Reshaping a nanobody against ferrous iron transport protein A

The starting design is a nanobody (VHH) modelled against ferrous iron transport protein A from an Actinomycetes bacterium, possibly just one domain of that protein.

Target: MTISIGSRVKVRRDPDFGPGPWPAEPTATVIGPPQVVEGRNGALTTYWVEFDEPQTDADGDGPYATSQVLEKYLELEGA

Starting nanobody: EVQLVESGGGLVQAGGSLGLSCSASGLTFSLYNFGWYRQAPGKQREFVARILGEFAIVYADTVKGRFTISRDNAKNTVYLQMNSLKPEDTAVYYCSSSRGGLERYWGQGTLVTVSS

Backbone model:
């Protein structure tokens, strides 16, 4: 099942990857359909999101308004 | 020692496509974030695209929808696919790797020239 455009999400950190990539665990809106990309351990499902507030990444770069992020780090907010 | 080596630059007509590669050595590839930056003569280096962590991608607004960053962990290589190229995309393109705010490495760059 896919996450719909307009869905509200929290972009969670990966505890195995330190504070990154988005240390604030920001809230965002899904703005595009799922895209499958090649990852380290096979195919990964991703979504484009637009952050409620532009985000600085774990390297201090940014701020960025949007990002393509892994589905597994998206936590749907309020159903 | 960390080395980043860009390749794939060249002359291309407006509307055309070009793929850049960045081979990384001397680092544990999966632990690093990677990015592409570009610098036209007389201008500041500007952000183009980054791929962060296992997977998080950001683009500059001026390239979103036209450029695609990716990585191949088996080959320790980062790519930038550039489509629908414009003369304003003419620049030296630099690959960068980083881990935390204090560790950052740069390649020597590859020239992309987009003619009208």
């Amino acid at each position: 099942m896919t996450i719909s455009i307009g869905s509200r999400v929290k972009v969670r950190r990966d505890p195995d990857f330190g504070p990154g990539p988005w240390p604030a665990e920001p809230t965002a809106t899904v703005i595009g359909p799922p895209q499958v990309v090649e990852g380290r351990n096979g195919a990964l499902t991703t979504y484009w999101v637009e952050f409620d507030e532009p985000q600085t990444d774990a390297d201090g770069d940014g701020p960025y308004a949007t990002s393509q992020v892994l589905e597994k780090y998206l936590e749907l907010e309020g159903a | 020692e960390v080395q980043l080596v860009e390749s794939g630059g060249g002359l291309v007509q407006a509307g055309g496509s070009l793929g850049l590669s960045c081979s990384a050595s001397g680092l544990t590839f999966s632990l690093y974030n990677f990015g592409w930056y570009r610098q036209a003569p007389g201008k500041q280096r500007e952000f183009v695209a980054r791929i962060l962590g296992e997977f998080a991608i950001v683009y500059a607004d001026t390239v979103k929808g036209r450029f695609t960053i990716s990585r191949d962990n088996a080959k320790n290589t980062v790519y930038l696919q550039m489509n629908s190229l414009k003369p304003e995309d003419t620049a030296v393109y630099y690959c960068s790797s980083s881990r935390g705010g204090l560790e950052r490495y740069w390649g020597q760059g590859t020239l992309v020239t987009v003619s009208s």

Residues are numbered sequentially along each chain, without an antibody numbering scheme. Every structure and binding outcome here is computed by a predictive model, and none is measured.

The nanobody lays CDR2 along a target strand, its I57 hydrogen bonding to target S67 and Q68. Nearby, binder L52, F55, A56 and V58 cover a largely nonpolar surface that includes target P21, W22, V37, Y64 and L70. An acidic target loop, carrying D57, D59 and D61, meets binder N33, Y37, R50, S98, G100 and R104. Each mutant is compared with the parent, meaning the best design up to that point.

Mutant 1. What happens when the binder takes G53S and F55L, both in CDR2? Prediction: affinity is far lower. Binder F55 packs against target V37, T46, Q68 and L70, whereas leucine reaches only L70. Binder G53 grazes target F17, but serine finds no lasting partner, and binder E54 also loses its packing on target L70. Reduced coverage is a plausible cause, though the swaps cannot be separated. The parent stays.

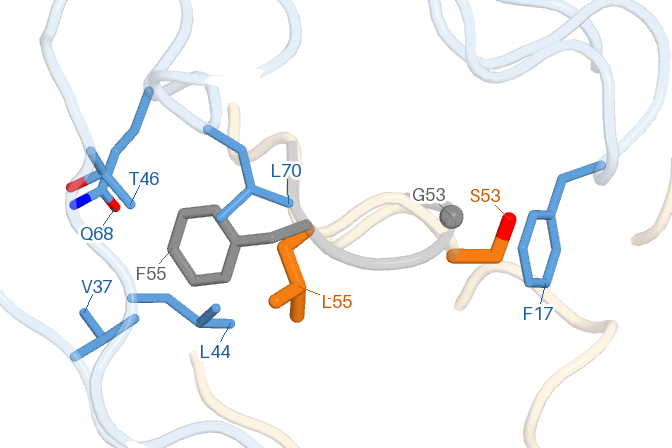
Binder swaps F55L and G53S near target F17, V37, T46, Q68 and L70, with old side chains gray, new ones orange and target residues blue. Each close-up shows one of several predicted models, with close polar atoms joined by dashes; a bond that most other predictions lack is treated as absent in the text.

Mutant 2. What does G100A do in the binder's CDR3? Prediction: affinity is lower, so the swap is set aside. Alanine keeps glycine's backbone hydrogen bond to target D59, and binder F55 even gains a backbone bond to target L70. These contacts do not explain the drop.

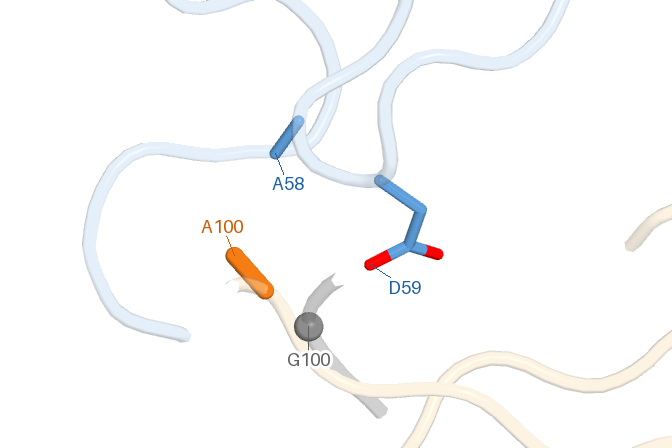
Binder G100A beside target A58 and D59.

Mutant 3. How does the binder respond to L52F in CDR2? Prediction: this mutant has lower affinity than the parent. Phenylalanine retains leucine's contacts with target P21, W22 and D57 and adds F17, but its neighbors rearrange. Binder E54 trades target L70 and a salt bridge with K72 for L44 and the R40 backbone. Binder F55 leaves target T46 and gains a backbone bond to L70. The ring may fit less comfortably despite touching more, and leucine stays.

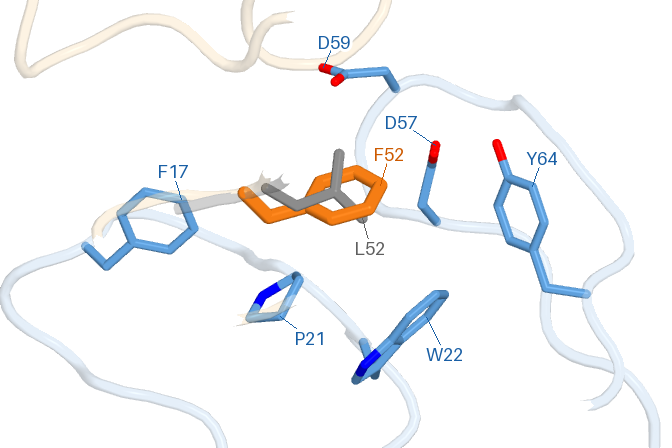
Binder L52F among target F17, P21, W22 and D57.

Mutant 4. What follows from pairing F55Y in CDR2 with S98L in CDR3? Prediction: affinity falls sharply, and the model cannot place the binder reliably. Tyrosine adds a hydroxyl to the ring that lies on target V37 and L70 in the parent. Leucine removes the hydroxyl with which binder S98 can bond to target D59. Either could be costly, and neither is kept.

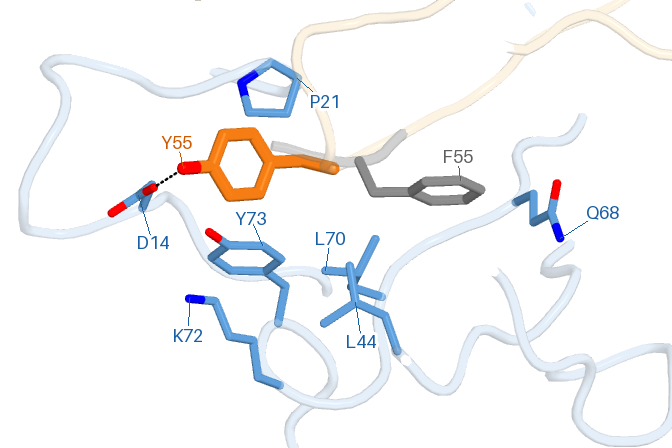
Binder F55Y with target L44, Q68, L70 and Y73.

Mutant 5. How do the binder swaps V58I and G100P fare together? Prediction: much lower affinity, with no trustworthy arrangement of the complex. In the parent, V58 nestles against target W22, Y64 and S67, where isoleucine would need more room. Proline restricts CDR3 and lacks a backbone NH, so it could disrupt the bond from binder position 100 to target D59. Both explanations are tentative, and the parent stands.

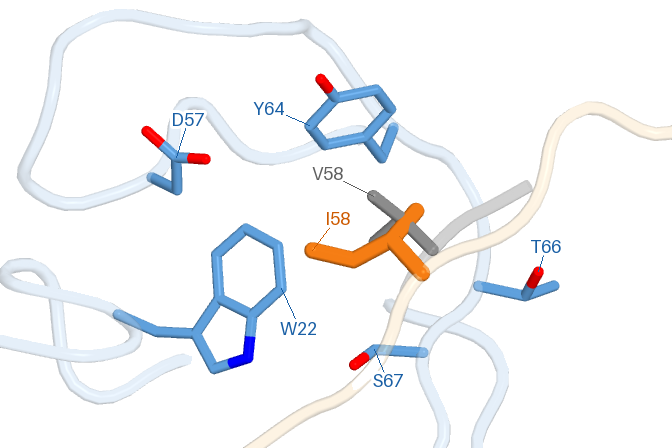
Binder V58I beside target W22, Y64 and S67.

Mutant 6. What if the binder carries F55V and G100R? Prediction: affinity is again far lower, and the binding position is uncertain. Valine offers less surface than phenylalanine to the target patch around V37 and L70. Arginine suits an acidic loop in charge, but puts a long side chain where glycine's backbone meets target D59. Without dependable new contacts the cause stays open, and the pair is dropped.

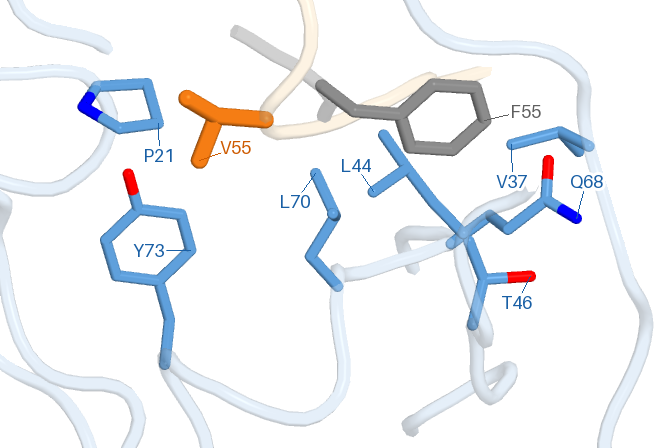
Binder F55V facing target V37, T46, Q68 and L70.

Mutant 7. What is the effect of N33Y in CDR1 with V58N in CDR2? Prediction: a large drop in affinity rules the pair out. No convincing complex emerges. The parent's compact N33 hydrogen bonds to target D59, and tyrosine might crowd that site. Asparagine at binder position 58 would set a polar amide against the rings of target W22 and Y64, which valine covers with hydrocarbon.

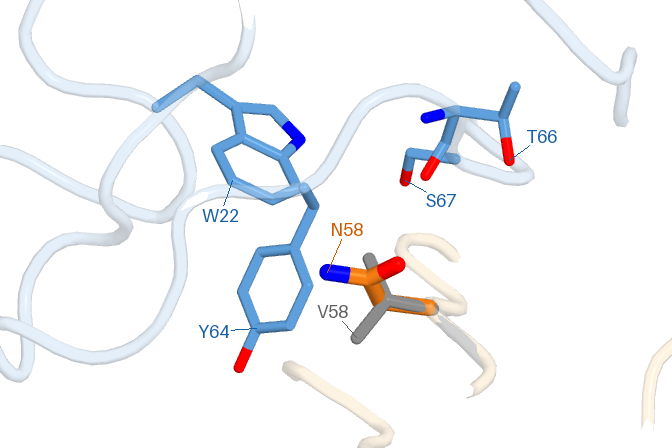
Binder V58N, overlaid on the parent's pose, with target W22, Y64 and S67.

Mutant 8. Where do the binder swaps N33F and I57E lead? Prediction: to much lower affinity and an unresolved placement, leaving the parent unchanged. Phenylalanine cannot reproduce asparagine's side-chain bond to target D59. Binder I57 bonds to target S67 and Q68 through its backbone, which glutamate could also do, but glutamate favors strands less and adds negative charge near an acidic target. Either swap may be responsible.

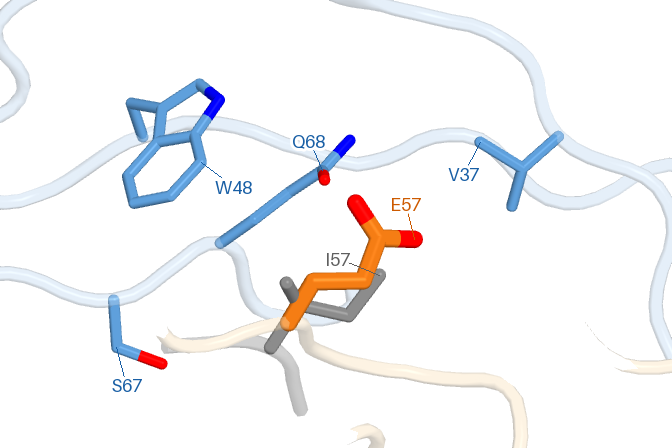
Binder I57E, superimposed on the parent's pose, near target W48, S67 and Q68.

Mutant 9. What happens when A56T in CDR2 accompanies G100A? Prediction: affinity is higher, and this mutant becomes the parent. Alanine at binder position 56 touches only target P21, while threonine also reaches W22. Binder A100 preserves the backbone bond to target D59. Since G100A alone lowers predicted affinity, threonine probably supplies the gain by filling space beside the tryptophan. Binder E54 shifts from target L70 and K72 to L44 and the R40 backbone, as in mutant 3, so that shift alone is a poor guide to the outcome.

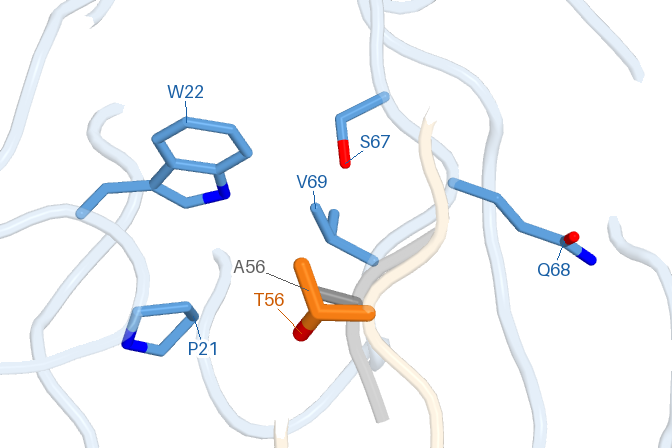
Binder A56T next to target P21 and W22.

Mutant 10. How does G53W in the binder's CDR2 compare with this parent? Prediction: affinity goes down. Where glycine only brushes target F17, tryptophan packs against both F17 and G20, so the added contacts do not account for the loss. The loop may need glycine's backbone freedom, an idea also consistent with G53S in mutant 1. Glycine remains.

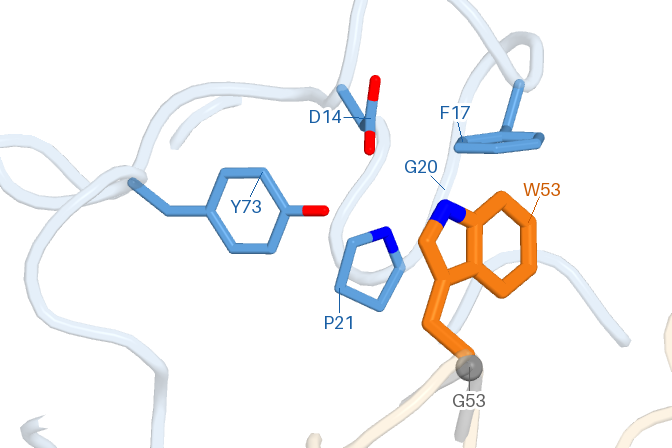
Binder G53W alongside target F17 and G20.

Mutant 11. What comes of combining the binder swaps V58L and S98Y? Prediction: affinity is far below the parent's, and the model settles on no credible binding mode. Leucine stays nonpolar but changes the shape presented to target W22, Y64 and S67. Tyrosine puts a rigid ring where the small serine bonds to target D59. A poor fit at either site is possible, and both swaps are discarded.

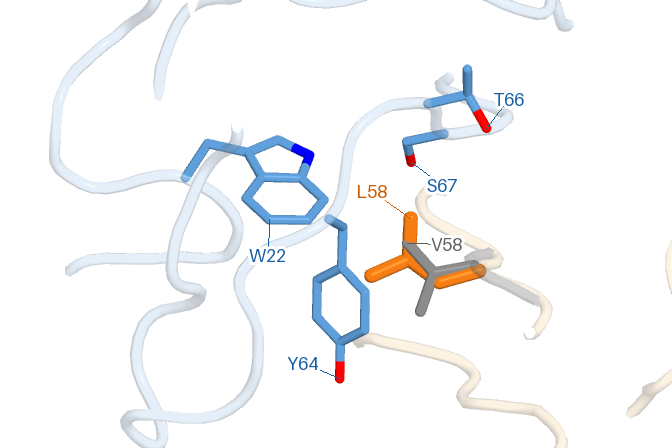
Binder V58L, laid over the parent's pose, with target W22, Y64 and S67.

Mutant 12. How does the binder fare with T56D and S98G? Prediction: affinity drops steeply, and the pose is too uncertain to read. Aspartate puts a charge where threonine packs on target P21 and W22, a setting likely to favor an uncharged group. Glycine removes the side chain that meets target D59. Their separate costs are unknown, and the parent is retained.

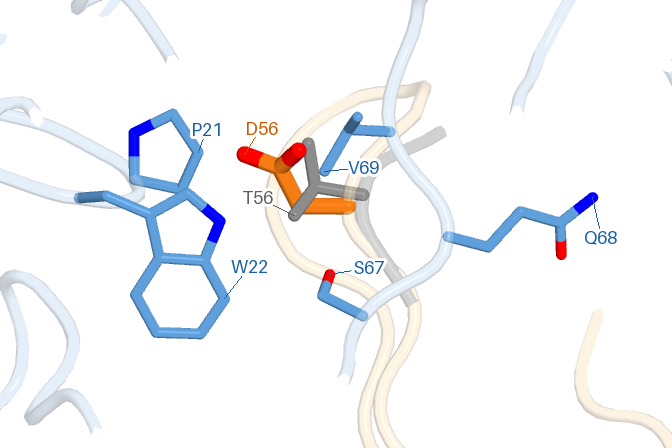
Binder T56D, placed on the parent's pose, near target P21 and W22.

Mutant 13. What does R50K change in the binder's CDR2? Prediction: affinity rises, making this the new parent. Lysine keeps all of arginine's salt bridges, to target D57, D59 and D61. Arginine's packing on D61 disappears, as does the hydrogen bond from binder Y37 to that residue. The contacts offer no clear reason for the gain, although lysine's smaller charged tip may sit more easily among the carboxylates.

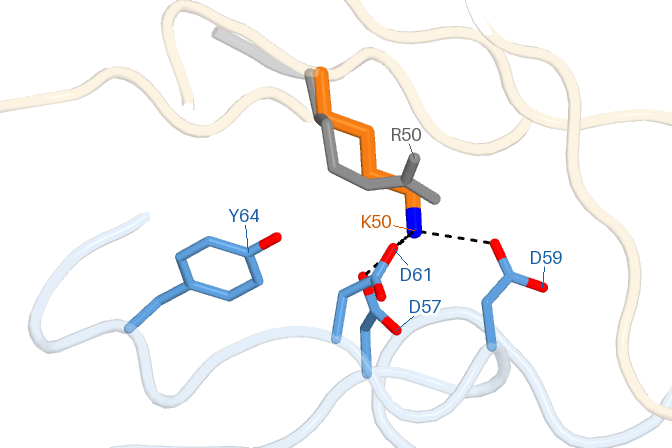
Binder R50K with target D57, D59 and D61.

Mutant 14. What results from Y59L in CDR2 together with S98K in CDR3? Prediction: higher affinity, and both swaps pass into the parent. Leucine packs on target W48, as tyrosine does. Lysine gives up serine's hydrogen bond to target D59 but still lies against it, while binder N33 loses a contact with target F17. Extra positive charge near the acidic loop may help, though no new salt bridge appears and neither swap is tested alone.

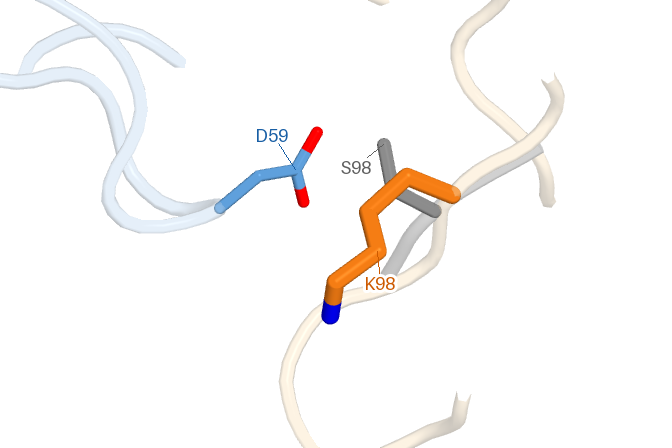
Binder S98K beside target D59.

Mutant 15. How do L31G in CDR1 and F55V in CDR2 affect the binder? Prediction: the pair lowers affinity and is not adopted. Binder L31 skims target F17, and glycine makes no persistent contact. In this parent F55 packs on target V37 and L70; valine keeps both and adds L44. Binder E54 loses target L44, while binder I57 gains target W48. Valine can evidently occupy the site, and these exchanges do not clearly explain the decline.

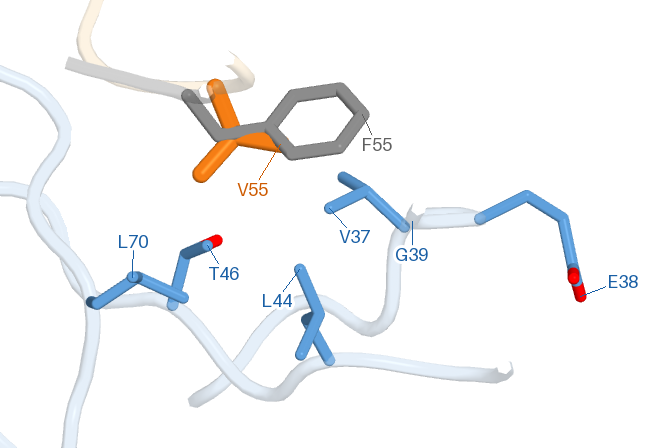
Binder F55V among target V37, L44 and L70.

Mutant 16. What happens with L52K in CDR2 and R104Y in CDR3? Prediction: affinity is far lower, so the parent holds. Lysine keeps leucine's packing on target P21 and D57, adds W22 and forms a salt bridge with D57. Tyrosine reduces arginine's salt bridge with target D61 to a hydrogen bond. Losing that charge pair, or partly burying lysine beside nonpolar rings, could outweigh the new contacts.

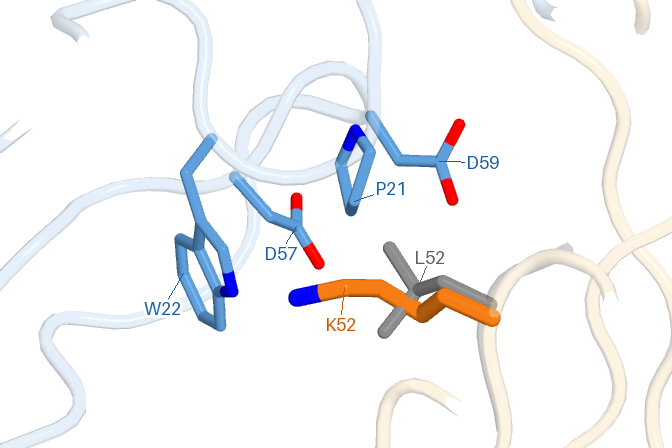
Binder L52K with target P21, W22 and D57.

The best design overall is mutant 14, which carries R50K, A56T, Y59L, S98K and G100A. Its predicted affinity is far higher than the starting design's, and its interface is modelled with confidence.

Final nanobody: EVQLVESGGGLVQAGGSLGLSCSASGLTFSLYNFGWYRQAPGKQREFVAKILGEFTIVLADTVKGRFTISRDNAKNTVYLQMNSLKPEDTAVYYCSSKRAGLERYWGQGTLVTVSS

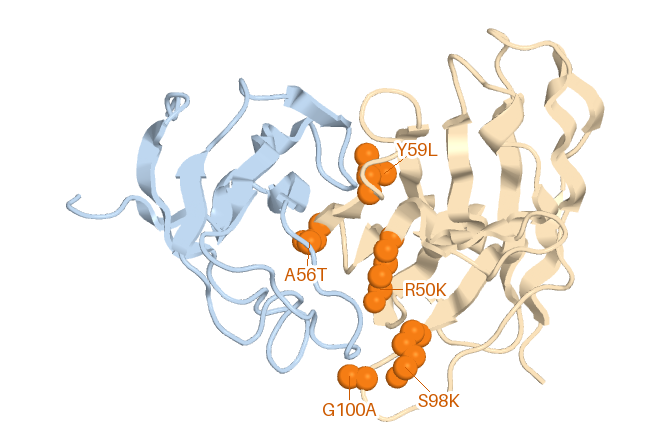
The whole final complex, with the target pale blue, the binder pale orange and side chains that differ from the start as orange spheres.

What does this target want from a binder? At its acidic loop, the predictions favor positive charge backed by hydrogen bonds. Binder K50 bridges target D57, D59 and D61, and binder R104 pairs with D61. Target D59 also receives the binder's N33 side chain, A100 backbone and K98 packing. Lysine outperforms arginine at position 50, whereas A100 is carried along with no evidence of a benefit of its own.

Across the neighboring surface, the predictions favor uncharged side chains of fitting size. Binder L52 and T56 cover target P21, binder T56 and V58 meet target W22, and binder V58 and F47 meet target Y64. Binder F55 lies on target V37 and L70, and binder L59 on target W48. The backbone of binder I57 holds target S67 and Q68, with binder K64 bonding to target T66.

The clearest things to avoid in the binder are aromatic bulk at position 52 and tryptophan in place of G53, both of which add contacts yet lower predicted affinity. Replacing N33, F55, V58 or R104, or putting charge at 52, 56 or 57, also looks unfavorable, though that evidence comes only from paired swaps.